The binder covers a patch of a DUF4188 domain-containing protein from the Patescibacteria group, made up of neighbouring strands, a loop near the N-terminus and one side of a helix. This surface mixes aliphatic and aromatic side chains with polar and charged ones.

Target sequence: MHLRQDRLGQLYSIDRGGRYAIFRETVRNKKTADKPVVLVVGFRLKVLRSSPFFHWLFERLCILTTPFWSGFRGFMIKLWMVNTKTKDYLGIYKWSGKENARIYVENLSKVLHLVSTYGSVWYEIVTSTEFEKYLTRRKQ

Starting binder, a 113-residue nanobody: QVQLVESGGGLVQPGRSLRLSCAASGYFLGVVDSAWYRQAPGKQRELVASIDMFGNTNYADSVKGRFTISRDNGKNTVYLQMNSLKPEDTAVYYCNVNDGKYWGQGTQVTVSS

Predicted starting complex, target first:
């Protein structure tokens, strides 16, 4: 598991929320993906939306919990993104196996609903488009 | 692709102020570190001020209390407010983004009587 910095600051247009910038990229050390899928997860924090300090704290807490979640079967890549206007968070993942992605996001959703504004948590598992093509089509 | 455009330099008298701007396109400044460097003729480029993605700032001792770095994420622009300018501040000022990855073209600041 390691951090990649090649895409930091790059801008993407996401259908359900406008313009997002990558602030972190986490990559599993090389493993062959079997039937890879794209997982997209969006949410808005209840309390920390406008405070740089609380956003900083939240990002640190998410980093600390990422090794825990990275033990889940099928994790390949996570792009950590933030909406340039609203400060809503977005994760775009490459997962090996649709079922692996579903198990992860169902567990993640439970945690996100506790810390996020009502109705702001959403996710999508995309099987029709490869991860790099998904990104390229949306790059600004 | 990624472009950094500095502006706001010029010739001013000692004790006056200037505001430098560095506008970015193709890249969002709100998620990376930004900095201002300066280089006087015959000298090494030196860090003047920096601001991280969380808004924490650092300053060179020679400019503390006189210079202020800030960032406007809505305009995707980082600023350097330079007050109480001295002849020693004469240099080309460079915008730097993402810890040395991207550099602007530089803007000349000259402080003289």
């Amino acid at each position: 598991m390691h951090l990649r910095q090649d895409r930091l600051g790059q801008l993407y247009s996401i259908d359900r929320g406008g313009r997002y910038a990558i602030f972190r990229e986490t990559v599993r050390n090389k493993k062959t993906a079997d039937k890879p899928v794209v997982l997209v997860v969006g949410f808005r924090l209840k309390v920390l939306r406008s405070s740089p300090f609380f956003h900083w704290l939240f990002e640190r807490l998410c980093i600390l919990t990422t090794p825990f979640w990275s033990g889940f079967r099928g994790f390949m890549i996570k792009l950590w993104m933030v909406n340039t206007k609203t400060k809503d968070y977005l994760g775009i993942y490459k997962w090996s196996g649709k079922e692996n992605a579903r198990i992860y996001v169902e567990n993640l959703s439970k945690v996100l609903h506790l810390v996020s504004t009502y109705g702001s948590v959403w996710y999508e598992i995309v099987t029709s488009t490869e991860f790099e093509k998904y990104l390229t089509r949306r790059k600004q | 692709q990624v472009q950094l455009v500095e502006s706001g330099g010029g010739l001013v008298q000692p004790g006056r102020s200037l505001r430098l701007s560095c506008a970015a396109s193709g890249y969002f400044l709100g998620v990376v570190d930004s900095a201002w460097y300066r280089q006087a003729p015959g000298k090494q480029r030196e860090l003047v001020a920096s601001i991280d993605m969380f808004g924490n700032t650092n300053y060179a001792d020679s400019v503390k209390g006189r210079f202020t770095i800030s960032r406007d994420n809505g305009k995707n622009t980082v600023y350097l407010q330079m007050n109480s300018l001295k002849p020693e501040d004469t240099a080309v000022y460079y915008c730097n983004v993402n810890d040395g990855k991207y550099w602007g073209q530089g803007t000349q600041v000259t402080v003289s009587s």

All structures and binding effects here are computed, and none has been tested experimentally. Numbering runs sequentially along each chain and follows no antibody scheme. Each variant is built on and compared with the template, the best design so far.

## Variant 1: Phe28Ser

The binder takes Phe28Ser in CDR1; predicted binding is diminished. Neither the starting design nor this variant docks reliably, so the cost of removing the ring cannot be traced to a contact.

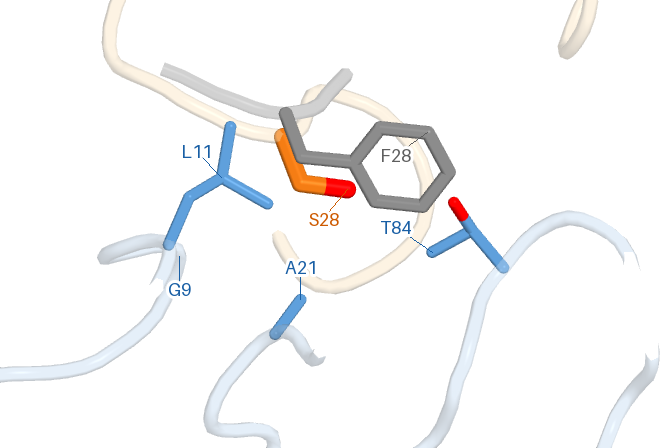
Phe28Ser, with the old side chain gray, the new one orange, and target Gly9, Leu11, Ala21 and Thr84 blue. Here and below, any dashes link polar atoms that lie close in one sampled model; the text follows the consensus of the predictions, so the two can differ.

## Variant 2: Asn98Leu

Consider Asn98Leu, which tends to worsen modelled binding. A polar amide in CDR3 becomes a hydrophobic group of similar size, and the binder's placement stays too uncertain to explain the result.

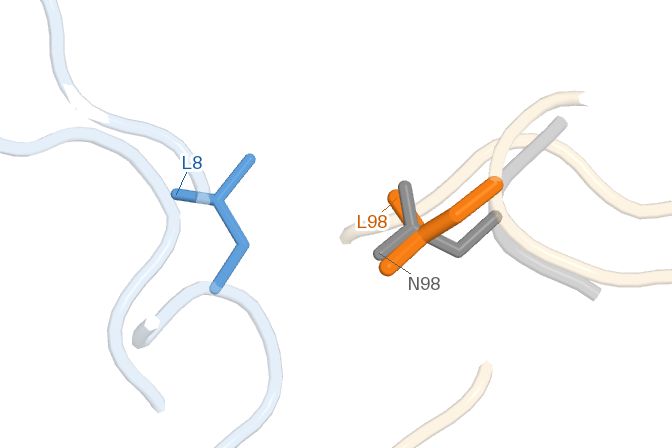
Asn98Leu beside target Leu8.

## Variant 3: Val31Trp

Once Val31Trp is in place, the binder is predicted to bind more loosely. A bulky indole may be hard to accommodate here in CDR1, but there is no dependable pose to confirm that.

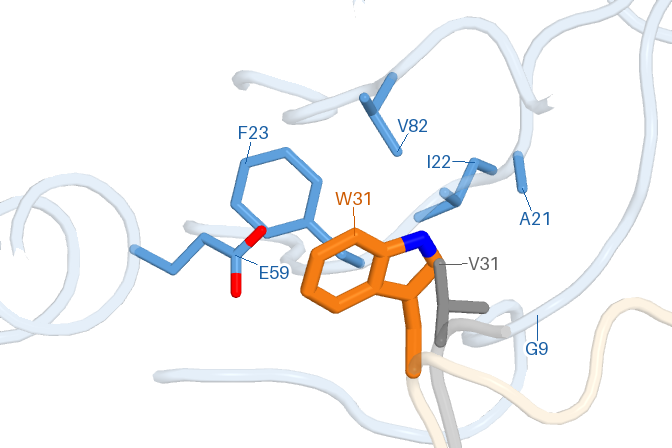
Val31Trp with target residues including Ala21, Phe23 and Val82.

## Variant 4: Tyr27Asn

The complex bearing Tyr27Asn is expected to be looser than the template's. A small amide replaces a CDR1 aromatic ring, and the binding mode remains unresolved.

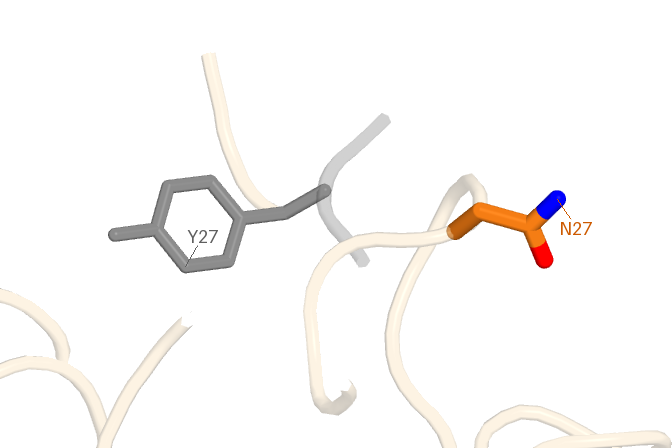
Tyr27Asn, with the old binder laid onto the new pose and no target residue close enough to draw.

## Variant 5: Phe28Asp

The Phe28Asp variant is predicted to engage the target less strongly than the template. Aspartate and serine both fall short of phenylalanine, suggesting that position 28 prefers a large, less polar group, although neither gives a trustworthy pose.

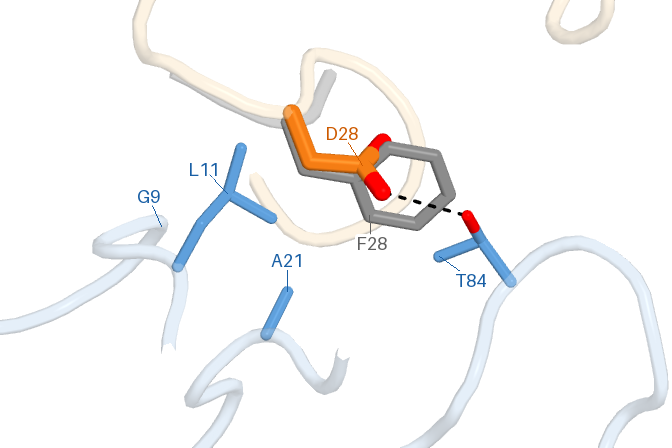
Phe28Asp with target Gly9, Leu11, Ala21 and Thr84.

## Variant 6: positions 28, 31, 53 and 54

With Phe28Ile, Val31Asn, Met53Lys and Phe54Ile, computed binding comes out weaker. Docking is still uncertain, and the CDR1 and CDR2 changes cannot be judged separately. The starting design remains the template.

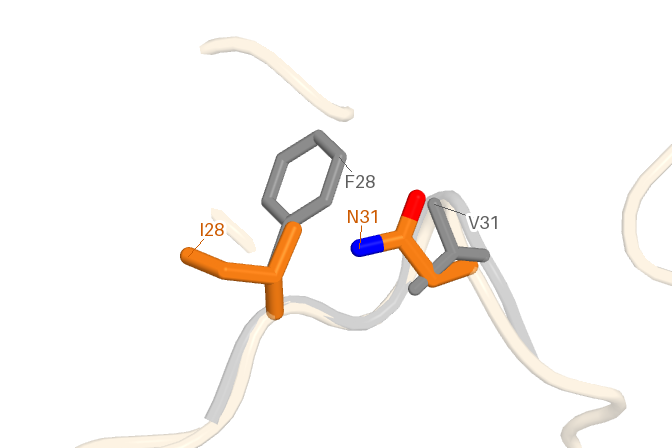
Phe28Ile and Val31Asn, with the old binder laid onto the new pose and no target residue within drawing range.

## Variant 7: Phe54Glu

The binder takes Phe54Glu in CDR2; predicted binding is enhanced. A credible pose emerges, yet Glu54 only grazes target Trp56, which is too little to explain the gain.

In this pose, binder Phe28 makes a backbone-to-backbone hydrogen bond with target Gly9 and rests its ring against Leu11, Ala21 and Thr84. Binder Val31 lies on target Phe23, and binder Val32 on target Leu8. This variant becomes the template.

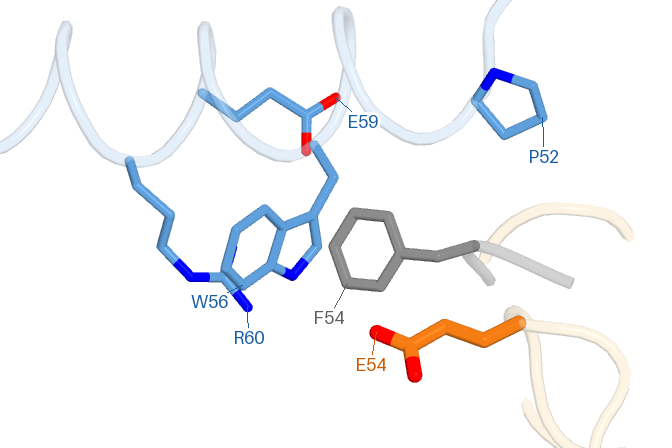
Phe54Glu with target Pro52, Trp56, Glu59 and Arg60.

## Variant 8: Val31Thr

Consider Val31Thr, which tends to weaken predicted binding. Threonine keeps valine's branched shape but brings a hydroxyl to a side chain that sat against target Phe23, and the pose becomes uncertain. Together with the tryptophan result, this suggests that position 31 needs to be both compact and nonpolar.

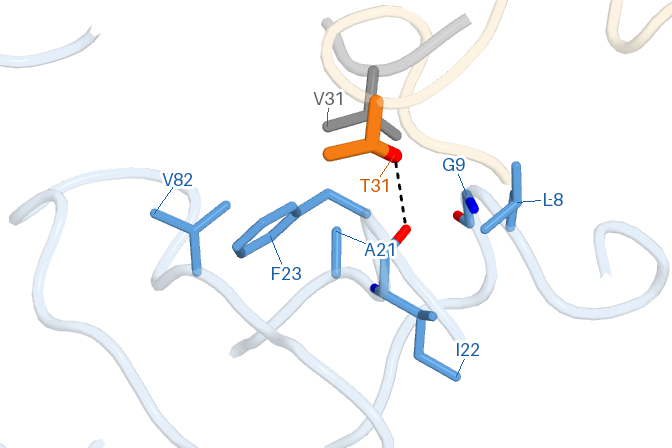
Val31Thr with target residues including Leu8, Ala21 and Phe23.

## Variant 9: positions 26, 28, 32 and 54

Once Gly26Ser, Phe28Arg, Val32Tyr and Glu54Gln are introduced, the binder is predicted to bind far more loosely, with no settled pose. Arginine puts a charge where the ring met target Leu11 and Ala21, and tyrosine may crowd target Leu8. Either could contribute, but no single change is isolated.

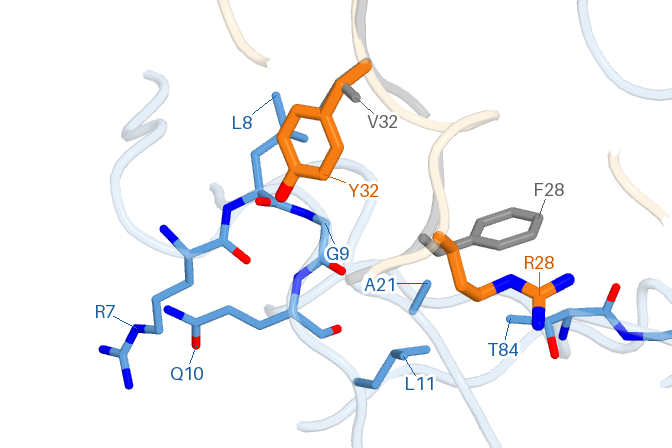
Phe28Arg and Val32Tyr laid onto the earlier pose, with target residues including Leu8, Leu11, Ala21 and Thr84.

## Variant 10: Tyr27Val

The complex bearing Tyr27Val is expected to be tighter than the template's. Tyrosine lay against target Leu8 and Gly9 and hydrogen-bonded to the Leu8 backbone, whereas valine keeps only the Gly9 contact.

Elsewhere, binder Tyr102 gains a hydrogen bond to target Gln10, and binder Lys101 trades its hydrogen bond to the target Asp6 backbone for packing on that residue. The smaller side chain may let CDR3 settle differently. Val27 is carried forward.

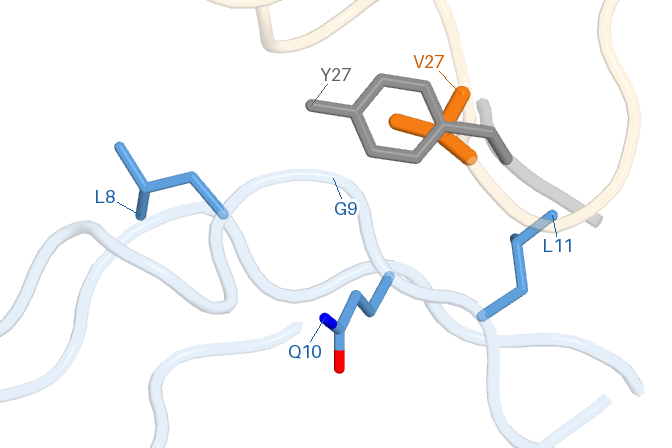
Tyr27Val along target Leu8, Gly9, Gln10 and Leu11.

## Variant 11: Phe28Tyr

The Phe28Tyr variant is predicted to engage the target about as strongly as the template. The ring packing and backbone bond persist, and tyrosine adds a hydrogen bond to target Lys87. That bond may only repay the cost of taking both groups from water. The template keeps Phe28.

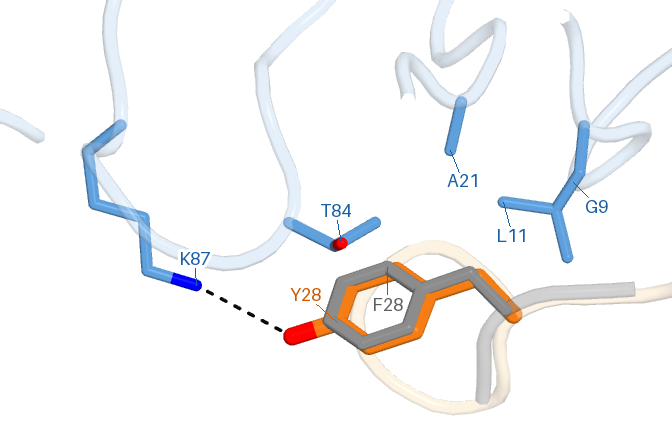
Phe28Tyr with target Gly9, Leu11, Ala21, Thr84 and Lys87.

## Variant 12: Val27Arg

With Val27Arg, computed binding comes out far weaker, and the binder no longer docks reliably. Valine fits against target Gly9, where the surface is essentially backbone. A long, charged side chain probably suits that close approach poorly.

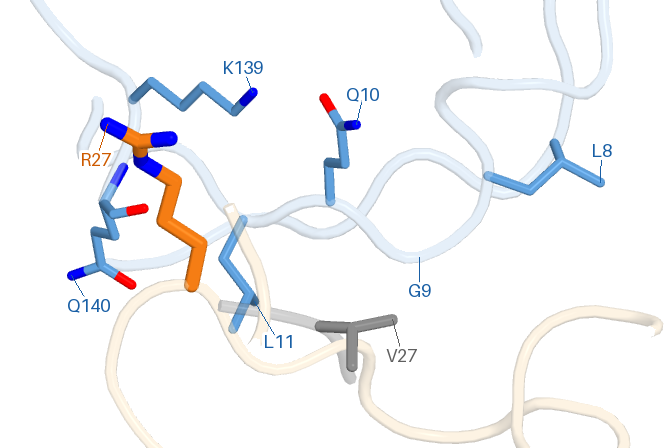
Val27Arg laid onto the earlier pose, with target residues including Gly9, Gln10, Lys139 and Gln140.

## Variant 13: Gly26Val

The binder takes Gly26Val; predicted binding is roughly preserved. Both residues merely skim target Gly9, Gln10, Leu11 and Gln140, as expected at the rim of an interface. The hydrogen bond from binder Tyr102 to target Gln10 disappears without evident net cost. The template is unchanged.

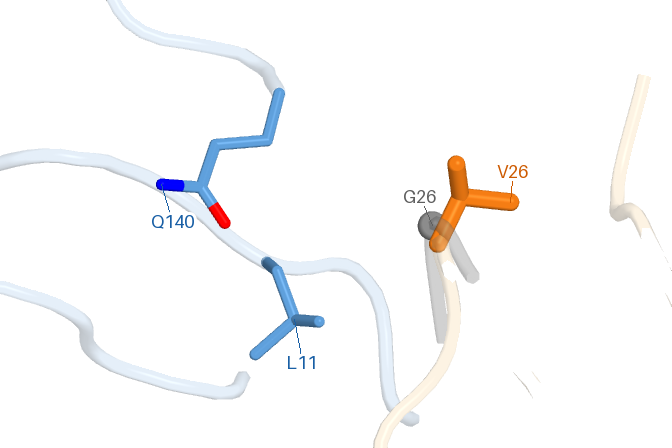
Gly26Val near target Leu11 and Gln140.

## Variant 14: positions 26, 28, 53 and 54

Consider Gly26Glu, Phe28Tyr, Met53Arg and Glu54Trp, which together improve modelled binding greatly. Binder Met53 had no consistent partner, but Arg53 lies against target Phe23 and forms a salt bridge with Glu59. Binder Glu54, which in the current template pairs with target Arg60, gives up that salt bridge as tryptophan spreads over His55, Trp56 and Glu59 on the target helix.

In CDR1, Tyr28 keeps the ring's contacts and adds hydrogen bonds to target Lys87 and the Thr84 backbone, while binder Glu26 stays peripheral. In CDR3, Lys101 regains its bond to the target Asp6 backbone, and Tyr102 loses its bond to target Gln10.

Since Phe28Tyr alone is neutral and position 26 makes little contact, the CDR2 pair is the likeliest source of the gain, though no variant isolates it. All four changes enter the template.

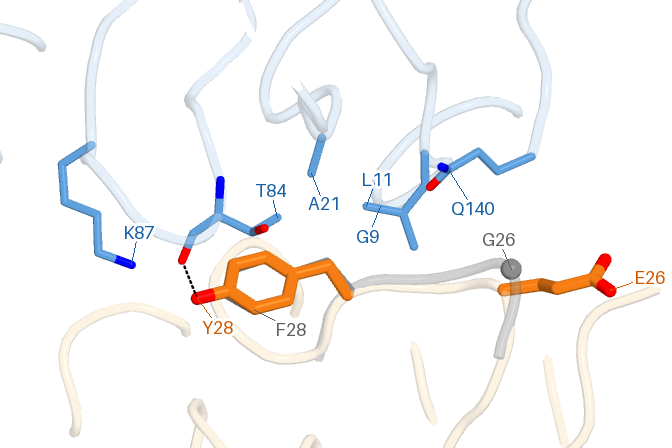
Phe28Tyr and Gly26Glu with target residues including Leu11, Thr84, Lys87 and Gln140.

## Variant 15: positions 27, 28, 29 and 54

Once Val27Tyr, Tyr28Pro, Leu29Ile and Trp54Tyr are made, the binder is predicted to bind far more loosely, and its placement becomes uncertain. Proline lacks both the aromatic ring and a backbone NH, so it may disrupt the packing and the pairing with target Gly9. The variant also reverses the favorable change at 27, shrinks the ring facing the helix and alters binder Leu29, which had no stable contact. The loss cannot be assigned to one change.

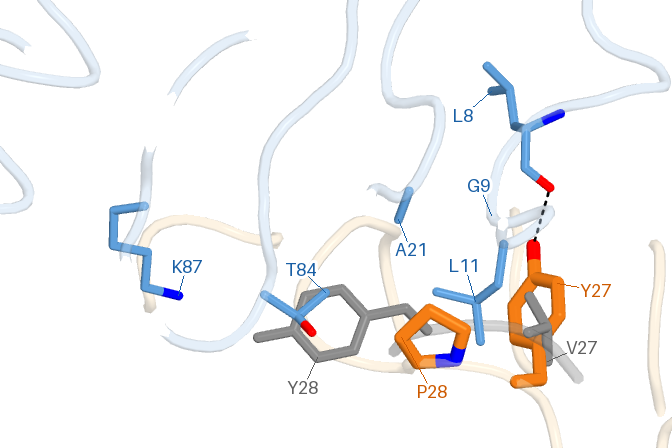
Tyr28Pro and Val27Tyr with target residues including Leu8, Gly9, Leu11 and Thr84.

## Variant 16: Glu26Gly

The complex bearing Glu26Gly is expected to be much like the template's in strength. Glycine still brushes target Gly9 and Gln10, losing only faint contacts with Leu11 and Gln140. The glutamate therefore seems to contribute little, although it stays in the template.

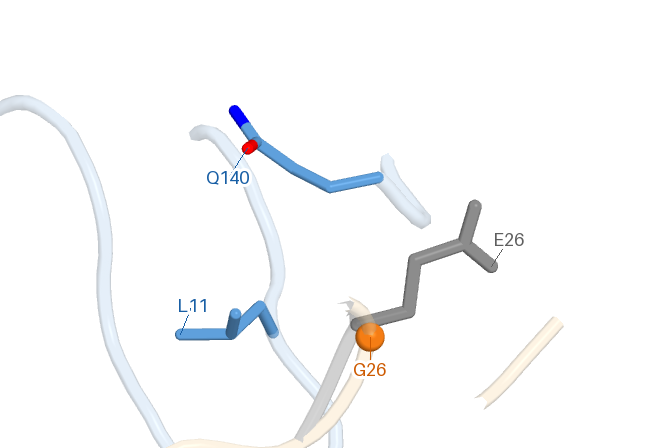
Glu26Gly near target Leu11 and Gln140.

## Variant 17: Lys101Ile

The Lys101Ile variant is predicted to engage the target more strongly than the template. Lysine's hydrogen bond to the target Asp6 backbone is lost, and isoleucine makes only glancing contact with Gln5 and Asp6. However, binder Asn98 now bonds to the backbone of target Gln5, and binder Tyr102 to that of target Asp6. The benefit is plausibly indirect, with the branched residue favoring a CDR3 shape that positions its neighbours. Ile101 is kept.

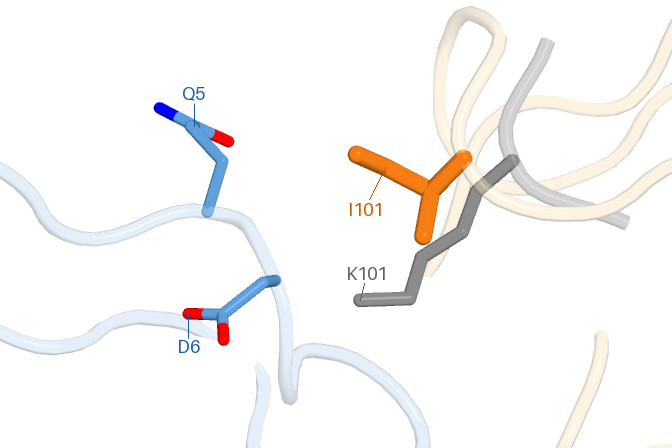
Lys101Ile beside target Gln5 and Asp6.

## The resulting design

The best design is variant 17, which differs from the start by Gly26Glu, Tyr27Val, Phe28Tyr, Met53Arg, Phe54Trp and Lys101Ile. Its predicted binding is far better than the starting design's, and its interface is modelled with confidence.

Final sequence: QVQLVESGGGLVQPGRSLRLSCAASEVYLGVVDSAWYRQAPGKQRELVASIDRWGNTNYADSVKGRFTISRDNGKNTVYLQMNSLKPEDTAVYYCNVNDGIYWGQGTQVTVSS

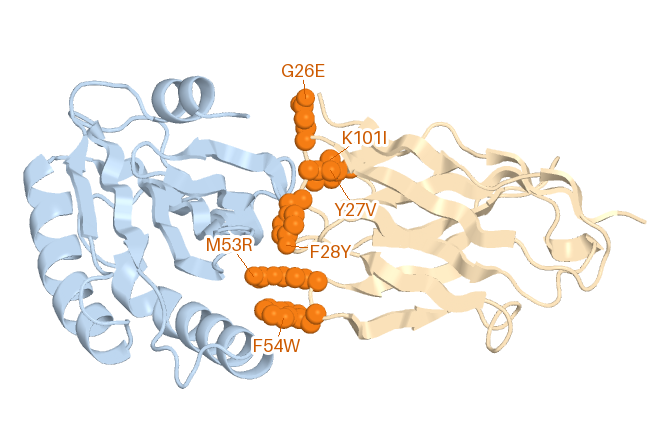
The whole final complex, with the target pale blue, the binder pale orange and side chains that differ from the start as orange spheres.

In CDR1, the predictions favor phenylalanine or tyrosine at 28, with its backbone paired to target Gly9 and its ring against Leu11, Ala21 and Thr84. Compact nonpolar residues suit the nearby positions: Val27 on target Gly9, Val31 on target Ala21 and Phe23, and Val32 on target Leu8. Position 26 tolerates glycine, valine or glutamate.

In CDR2, they favor Arg53 reaching target Phe23 and Glu59, alongside Trp54 on the helix, a pair introduced only together. In CDR3, they favor isoleucine over lysine at 101, with Asn98 and Tyr102 hydrogen-bonding to the backbone of the target's N-terminal loop and Tyr102 also reaching target Gln10.

The predictions argue against arginine or asparagine at 27, small polar residues at 28, threonine or tryptophan at 31, and leucine at 98. Proline or arginine at 28 and tyrosine at 32 are also suspect, though each appears only alongside other changes.